# A minibinder interface with a bacterial four-helix bundle protein

The target, a bacterial four-helix bundle protein, has the sequence: MAHTFKNIKVWQKAHEMVLEVYKVTNKFPHSEKYGLVSQLRRSAASVPTNIVEGYKRKSNKDFAHYLNMADSSLEETKYHLLLANDLGYLNKDNYEELTAVADEVGRMLFGFQQKLTT

The starting design, a 92-residue minibinder, has the sequence: QVPDKEFIALAQEVIRLAQELELPPQQMLLADAILELDTLVNSPDKSPANQKKIAEARAELQEAVNEAAAKIRASGDEEVKAKLKETLAKMQ

Co-folded model of the target and the binder:
């Protein structure tokens, strides 16, 4: 079967992270609907979106740019999770679980990029 | 059959060829498959379950190599195609 971006392990893990972000943000205060909920969902979804964008590029420069954007979006997501936790919107278990998933995405993205430079 | 560590190193050569031709999809598929196989091979887990995962990851990497090879052959770059031929011969 022909490969697609869905076969890429870092994309699969990033997609899992996005699904969990949507689940936990459903429980955030309504006052945050257009604030932190929107910002966190956007930054999280940008991670796998940028991986997909890189997959379809026709130059190494554009490819690297989109992988860097995925990395930046992941760091933004980690910050939004920290903020949500400090504001009391995430319980301890959800924060630890989602941070662990985000950290794994980061390790996979780093390892992935390392294979491109070795 | 070529040992897994040598197979990985040769697949990384195929990444470099895909880079010379500016083929991001092939680079991405190769890097993903290499990372998975390399991680499993370096694991201390010697169980039959892990050996099955290694075999599956190696087959996936072979598929990514075959797809990259097809794109490189279609490129018309004779120098890169010659390098590919040498690399693929070693991967057998």
């Amino acid at each position: 079967m022909a490969h697609t971006f869905k076969n890429i392990k870092v994309w699969q893990k990033a997609h899992e992270m996005v699904l969990e972000v949507y689940k936990v943000t459903n429980k955030f205060p309504h006052s945050e609907k257009y604030g932190l909920v929107s910002q966190l969902r956007r930054s999280a979804a940008s991670v796998p979106t940028n991986i997909v964008e890189g997959y379809k590029r026709k130059s190494n420069k554009d490819f690297a740019h989109y992988l860097n954007m995925a990395d930046s979006s992941l760091e933004e997501t980690k910050y939004h999770l920290l903020l949500a936790n400090d504001l009391g919107y995430l319980n301890k278990d959800n924060y630890e679980e989602l941070t662990a998933v985000a950290d794994e995405v980061g390790r996979m993205l780093f390892g992935f990029q390392q294979k491109l430079t070795t | 059959q070529v040992p897994d560590k040598e197979f990985i190193a040769l697949a990384q050569e195929v990444i470099r060829l895909a880079q010379e031709l500016e083929l991001p999809p092939q680079q991405m598929l190769l890097a993903d498959a290499i990372l998975e196989l390399d991680t499993l091979v370096n694991s201390p887990d010697k169980s039959p379950a892990n050996q099955k995962k290694i075999a599956e990851a190696r087959a996936e990497l072979q598929e990514a190599v075959n797809e990259a090879a097809a794109k490189i052959r279609a490129s018309g770059d004779e120098e890169v195609k010659a390098k590919l031929k040498e690399t693929l011969a070693k991967m057998q």

The site centres on a hydrophobic patch formed by target Ile8, Ile51, Tyr55, Phe63, Phe112 and Leu116. Around it lie the target's His3 and Lys9 near the N-terminus, Asn60 just beyond a loop, and Lys115 near the C-terminus. The binder lays helix 2 across the patch, while helices 1 and 3 reach the rim.

All structures here are models, and each mutation's effect on binding is assessed by computation rather than experiment. Every variant is made from, and compared with, the working design, meaning the best design up to that point.

## The hydrophobic centre and its rim

M28W, in binder helix 2, is predicted to diminish binding. Methionine rests among target Ile8, Ile51, Tyr55, Phe63 and Phe112. Tryptophan keeps these partners, reaches target Gly54 and Leu67, and hydrogen-bonds to the Gly54 backbone. However, binder Glu22 loses target Ser59 and binder Pro25 loses target Tyr55, suggesting that the bulky indole fits at its neighbours' expense. Met28 stays.

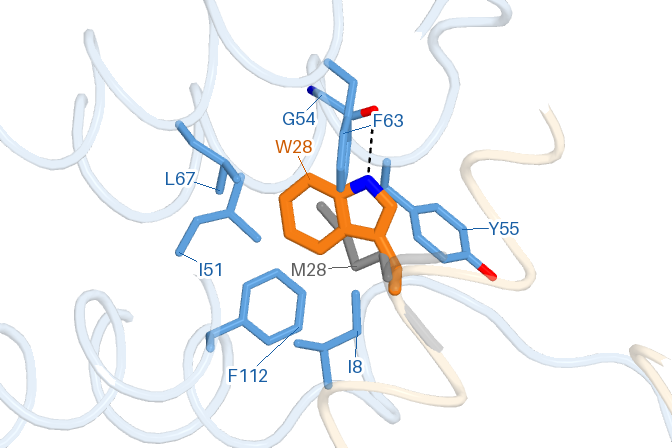
M28W among target Ile8, Gly54, Tyr55, Phe63 and Phe112, with the old side chain gray, the new one orange and target residues blue. These views use one predicted model apiece and draw its polar contacts as dashes; a bond that most other predictions lack is treated as absent in the text.

With Q12E, E22D and E67V together, computed binding goes down. In binder helix 1, Glu12 turns a marginal contact into a salt bridge with target Lys115, and in the following loop Asp22 still engages target Ser59 and Asn60. Val67, in helix 3, gives up glutamate's hydrogen bond and packing with target His3. The cost cannot be assigned to one mutation, and none is kept.

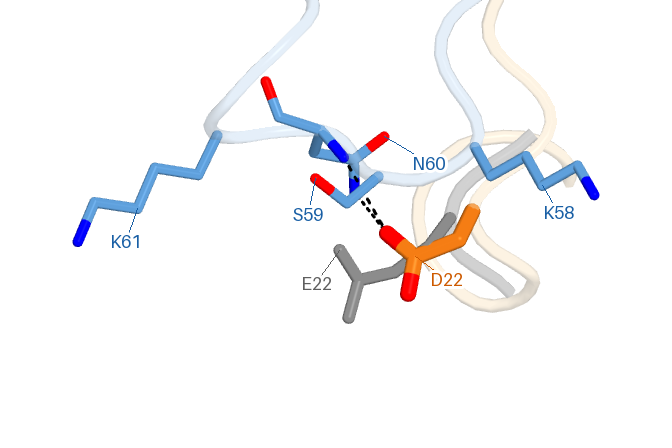
E22D beside target Lys58, Ser59, Asn60 and Lys61.

D38N, in helix 2, is predicted to diminish binding. Aspartate forms a salt bridge with target Lys115, whereas neutral asparagine only grazes it, and binder Leu35 also loses contact with that lysine. Because the side chains are similar in size, the missing charge is the likely cause. Asp38 is retained.

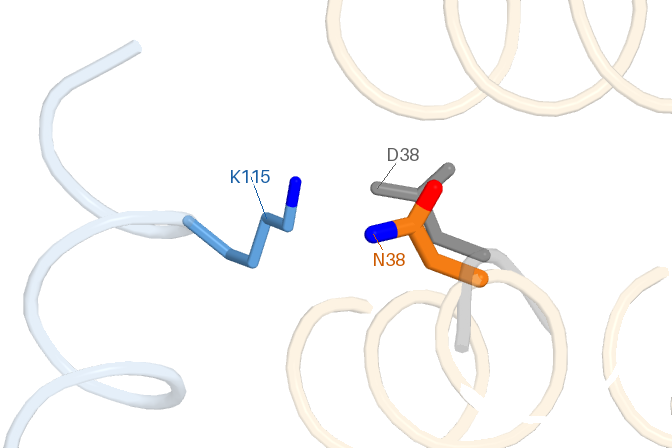
D38N next to target Lys115.

Combining E22G, M28F and I34M sends computed binding sharply down. Binder Gly22 loses the contacts with target Ser59 and Asn60. Phe28 trades target Ile51 for Gly54, Leu67 and Leu116, while Met34 lies against target Lys115 as isoleucine did. Glycine may loosen the binder's loop, but its effect is not isolated. The set is discarded.

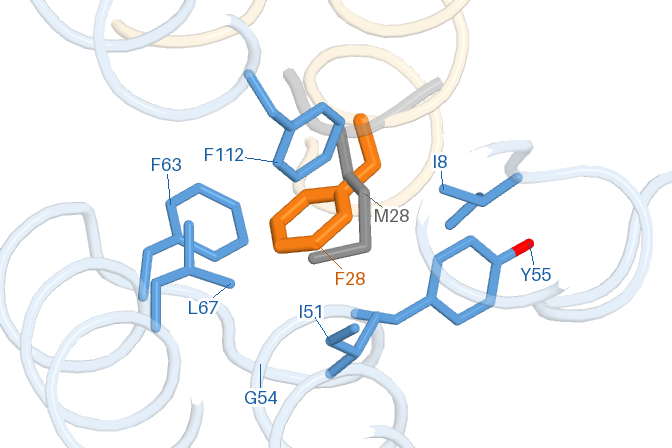
M28F among target Ile8, Ile51, Tyr55, Phe63, Leu67 and Phe112.

E22Q leaves computed binding essentially unchanged. Glutamine no longer rests against target Ser59 but preserves the packing and backbone hydrogen bond with target Asn60. This loop position therefore seems not to need a negative charge. The working design keeps Glu22.

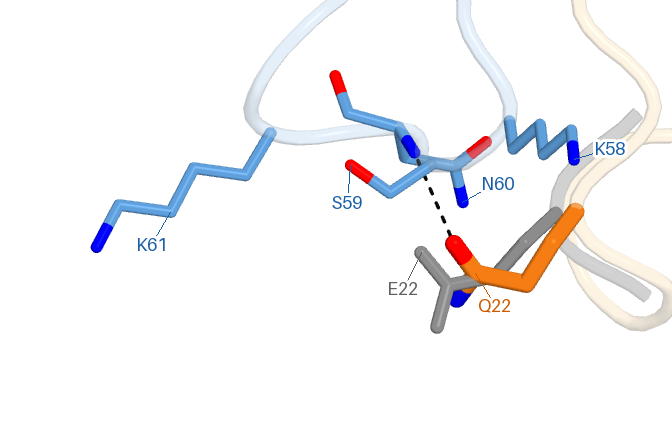
E22Q near target Ser59 and Asn60.

P25L, early in helix 2, has little predicted effect on binding. Leucine meets target Tyr55 just as proline does, while binder Pro24 loses target Arg57. The larger side chain finds no new partner and is not adopted.

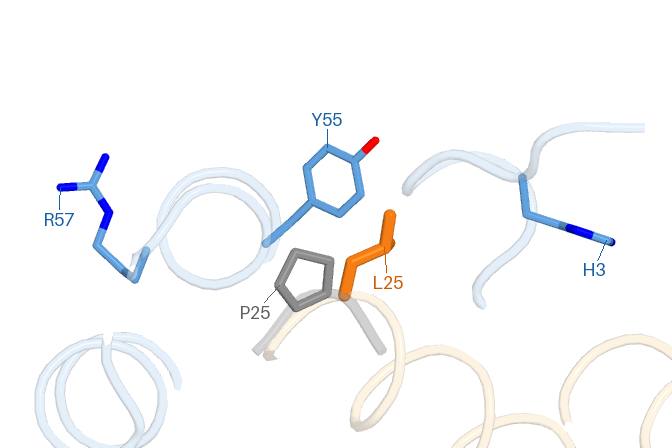
P25L with target His3, Tyr55 and Arg57.

With I15L, in helix 1, computed binding holds steady. Isoleucine only skims target Lys115 and Leu116, whereas leucine settles against Leu116. This peripheral hydrophobic contact apparently adds little, and Ile15 remains.

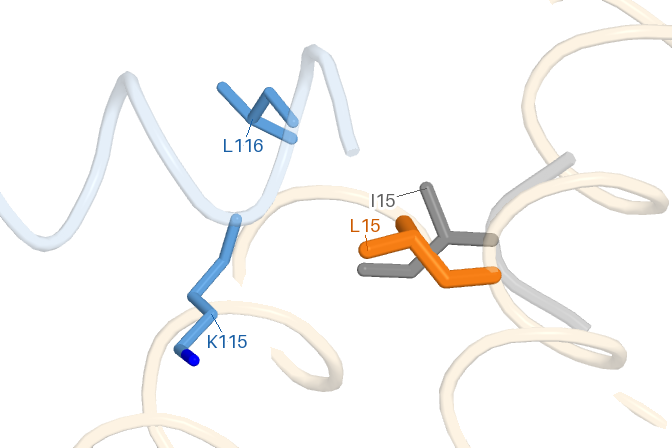
I15L beside target Lys115 and Leu116.

Together, Q19R, M28F and E60K are predicted to diminish binding. In helix 1, Arg19 keeps the backbone hydrogen bond to target Asn60 but lacks glutamine's bond to target Leu116. Phe28 adds target Gly54 to methionine's partners, and in helix 3 Lys60 shifts a faint contact from target His3 to Asn7 and Lys9. Binder Asp32 also loses its salt bridge with target Lys9. A new positive charge near that lysine could be unfavorable, although this variant cannot separate the causes. The working design is unchanged.

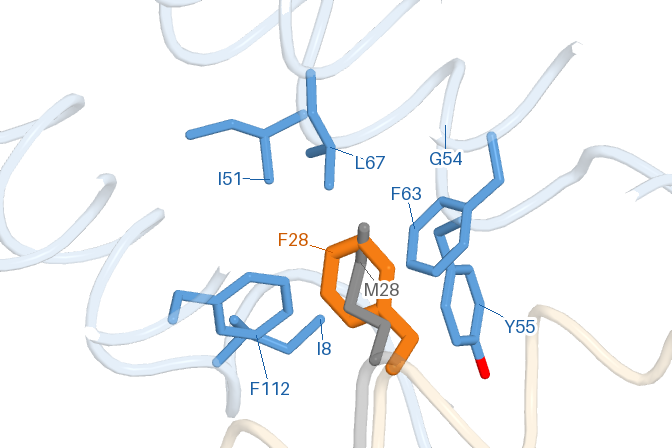
M28F surrounded by target Ile8, Ile51, Gly54, Tyr55, Phe63 and Phe112.

## The target's C-terminal helix and Asn60 edge

L35A, in binder helix 2, lowers computed binding. Leucine covers target Gly111, Phe112 and Lys115, while alanine scarcely reaches Lys115. A glycine leaves a shallow hollow on a helix surface, which leucine plausibly fills and a methyl group cannot. Leu35 stays.

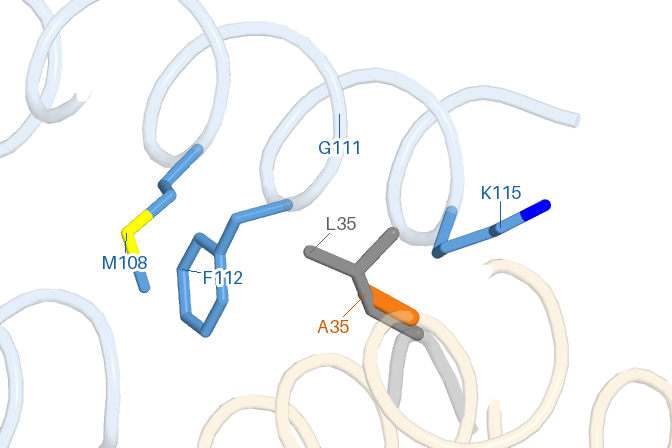
L35A facing target Met108, Gly111, Phe112 and Lys115.

Q27F, also in helix 2, is predicted to diminish binding greatly. Glutamine hydrogen-bonds to target Asn60 and leans against target Phe63. The mutant complex cannot be modelled reliably, so its contacts are unknown. Phenylalanine cannot supply that hydrogen bond and may be too bulky here. Gln27 is kept.

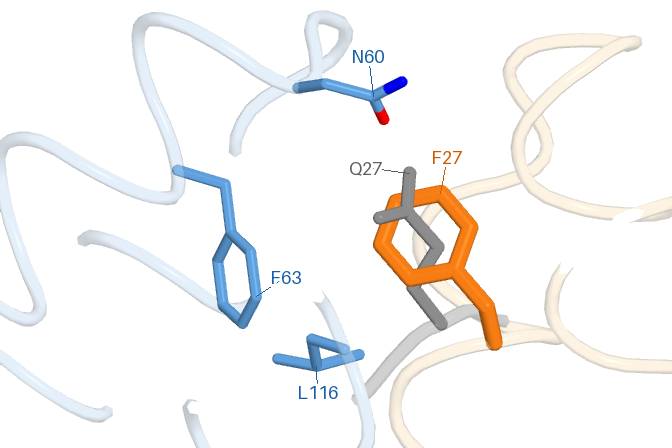
Q27F near target Asn60, Phe63 and Leu116.

Q19R on its own is predicted to boost binding. Like glutamine, arginine bonds through its backbone to target Asn60 and also hydrogen-bonds to the backbone of target Leu116, while binder Ala31 gains contact with target Lys115. Such similar contacts do not fully explain the gain, though a positive charge may suit the exposed carbonyls at the end of the target helix. Arg19 enters the working design, and the earlier decline with M28F and E60K evidently depends on one or both of those mutations.

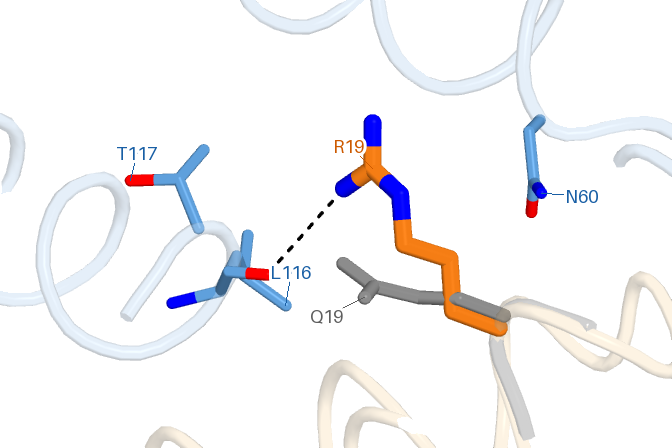
Q19R with target Asn60, Leu116 and Thr117.

With P24I, at the start of helix 2, computed binding goes up. In the working design, proline contacts only target Phe63, whereas isoleucine also reaches target Tyr55 and Asn60. Elsewhere, binder Glu60 gains a salt bridge with target Lys9. The benefit could come from broader packing or from lifting proline's constraint on the backbone. Ile24 is carried forward.

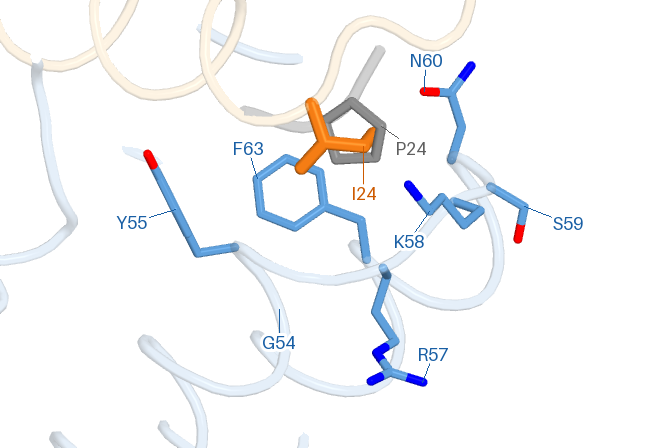
P24I beside target Tyr55, Lys58, Asn60 and Phe63.

A31Q, midway along helix 2, drives computed binding steeply down. Alanine sits against target Phe112 and Leu116; glutamine keeps Phe112 but exchanges Leu116 for Lys115. Binder Gln12 and Arg16 lose their hydrogen bonds to the target backbone at Lys115 and Thr118, respectively. A longer, polar side chain probably disturbs a close hydrophobic fit between the helices. Ala31 remains.

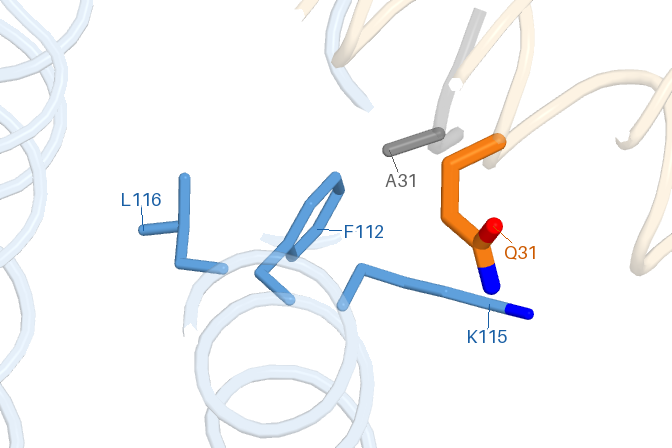
A31Q against target Phe112, Lys115 and Leu116.

## The target's N-terminal segment and the adjoining patch

E67S, in binder helix 3, leaves computed binding about level. Glutamate lies against target His3 and hydrogen-bonds to it, whereas serine hardly reaches it. The interaction thus appears dispensable, perhaps because water competes for it at the rim. Glu67 is retained.

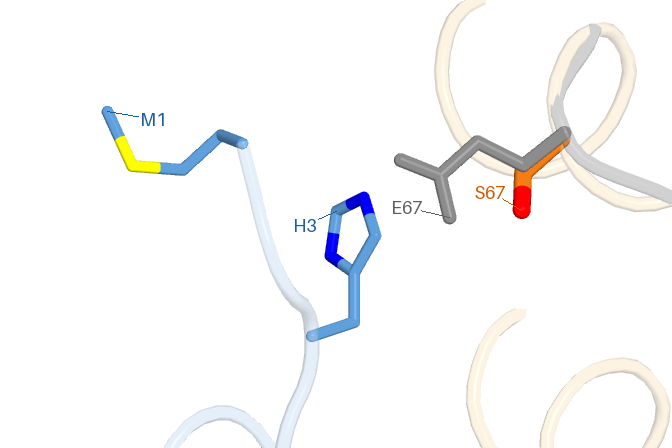
E67S near target Met1 and His3.

M28F, D32S and A64V together are predicted to boost binding. Phe28 keeps methionine's contacts with target Ile8, Tyr55, Phe63 and Phe112 and adds Gly54, Leu67 and Leu116. One helical turn away, Ser32 gives up aspartate's salt bridge with target Lys9, preserves the bond to its backbone, and gains target Phe112. In helix 3, Val64 reaches target His3, where alanine had no lasting contact. Since M28F also appears in two combinations that lower computed binding, its value may depend on context. The smaller serine might make room for the ring, but no variant tests this directly. All three mutations join the working design.

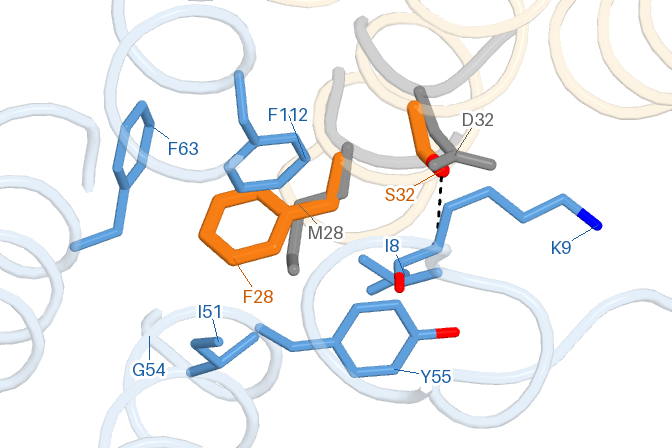
M28F and D32S with target Ile8, Lys9, Tyr55, Phe63 and Phe112.

I24A makes little difference to computed binding. Isoleucine touches target Tyr55, Lys58, Asn60 and Phe63, and alanine retains only Phe63. Meanwhile, binder Glu22 regains packing with target Asn60, and binder Gln27 with target Phe63. Neighbours may compensate, or the predicted gain from P24I may owe more to removing proline than to adding bulk. Ile24 stays.

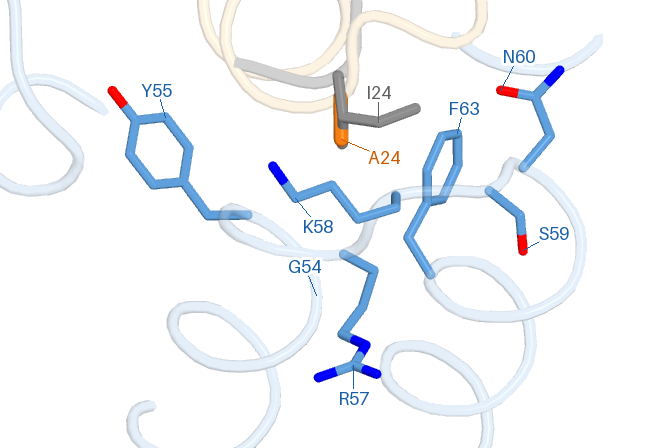
I24A beside target Tyr55, Lys58, Asn60 and Phe63.

E60D, in helix 3, is predicted to leave binding much as it is. Glutamate only brushes target His3 and Asn7, while the shorter aspartate hydrogen-bonds to His3. As at binder position 67, a polar contact with this histidine seems to count for little. The mutation is not adopted.

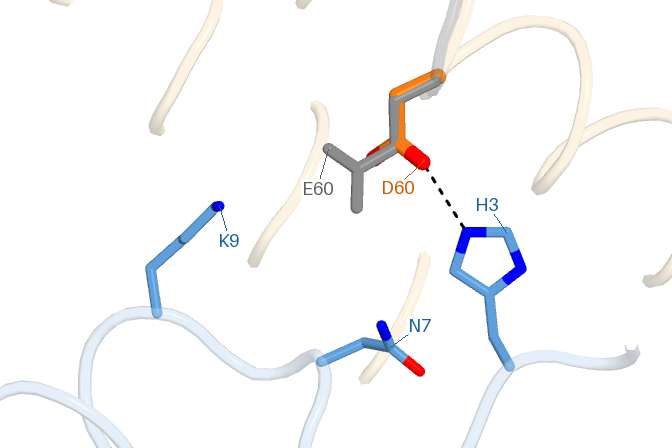
E60D near target His3, Asn7 and Lys9.

## The interface as a whole

The best design overall carries Q19R, P24I, M28F, D32S and A64V, and its predicted binding is far stronger than that of the starting design.

Its sequence is: QVPDKEFIALAQEVIRLARELELIPQQFLLASAILELDTLVNSPDKSPANQKKIAEARAELQEVVNEAAAKIRASGDEEVKAKLKETLAKMQ

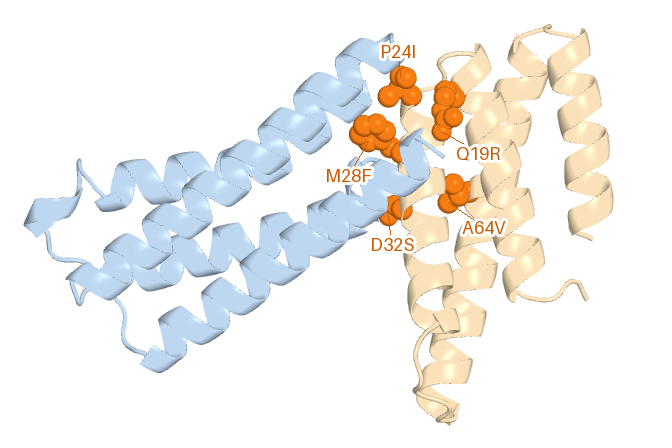
The final complex, with the target pale blue, the binder pale orange and side chains that differ from the start shown as orange spheres.

The predictions favor a binder whose helix 2 matches the contours of the hydrophobic patch: a small alanine at 31 against target Phe112 and Leu116, leucine at 35 over target Gly111, and a hydrophobic residue at 28. Phenylalanine is favored there in the company of binder Ser32 and Val64. At binder position 24, isoleucine is preferred to proline, and alanine serves about as well in the final design.

Around this core, the predictions favor binder Gln27 bonding to target Asn60, binder Arg19 at the end of the target's C-terminal helix, and binder Asp38 opposite target Lys115. Glutamate and glutamine both suit binder position 22, and positions 15, 25, 60 and 67 tolerate the single mutations tried. The changes to avoid in the binder are tryptophan at 28, a shortened side chain at 35, loss of charge at 38 and, above all, phenylalanine at 27 or glutamine at 31.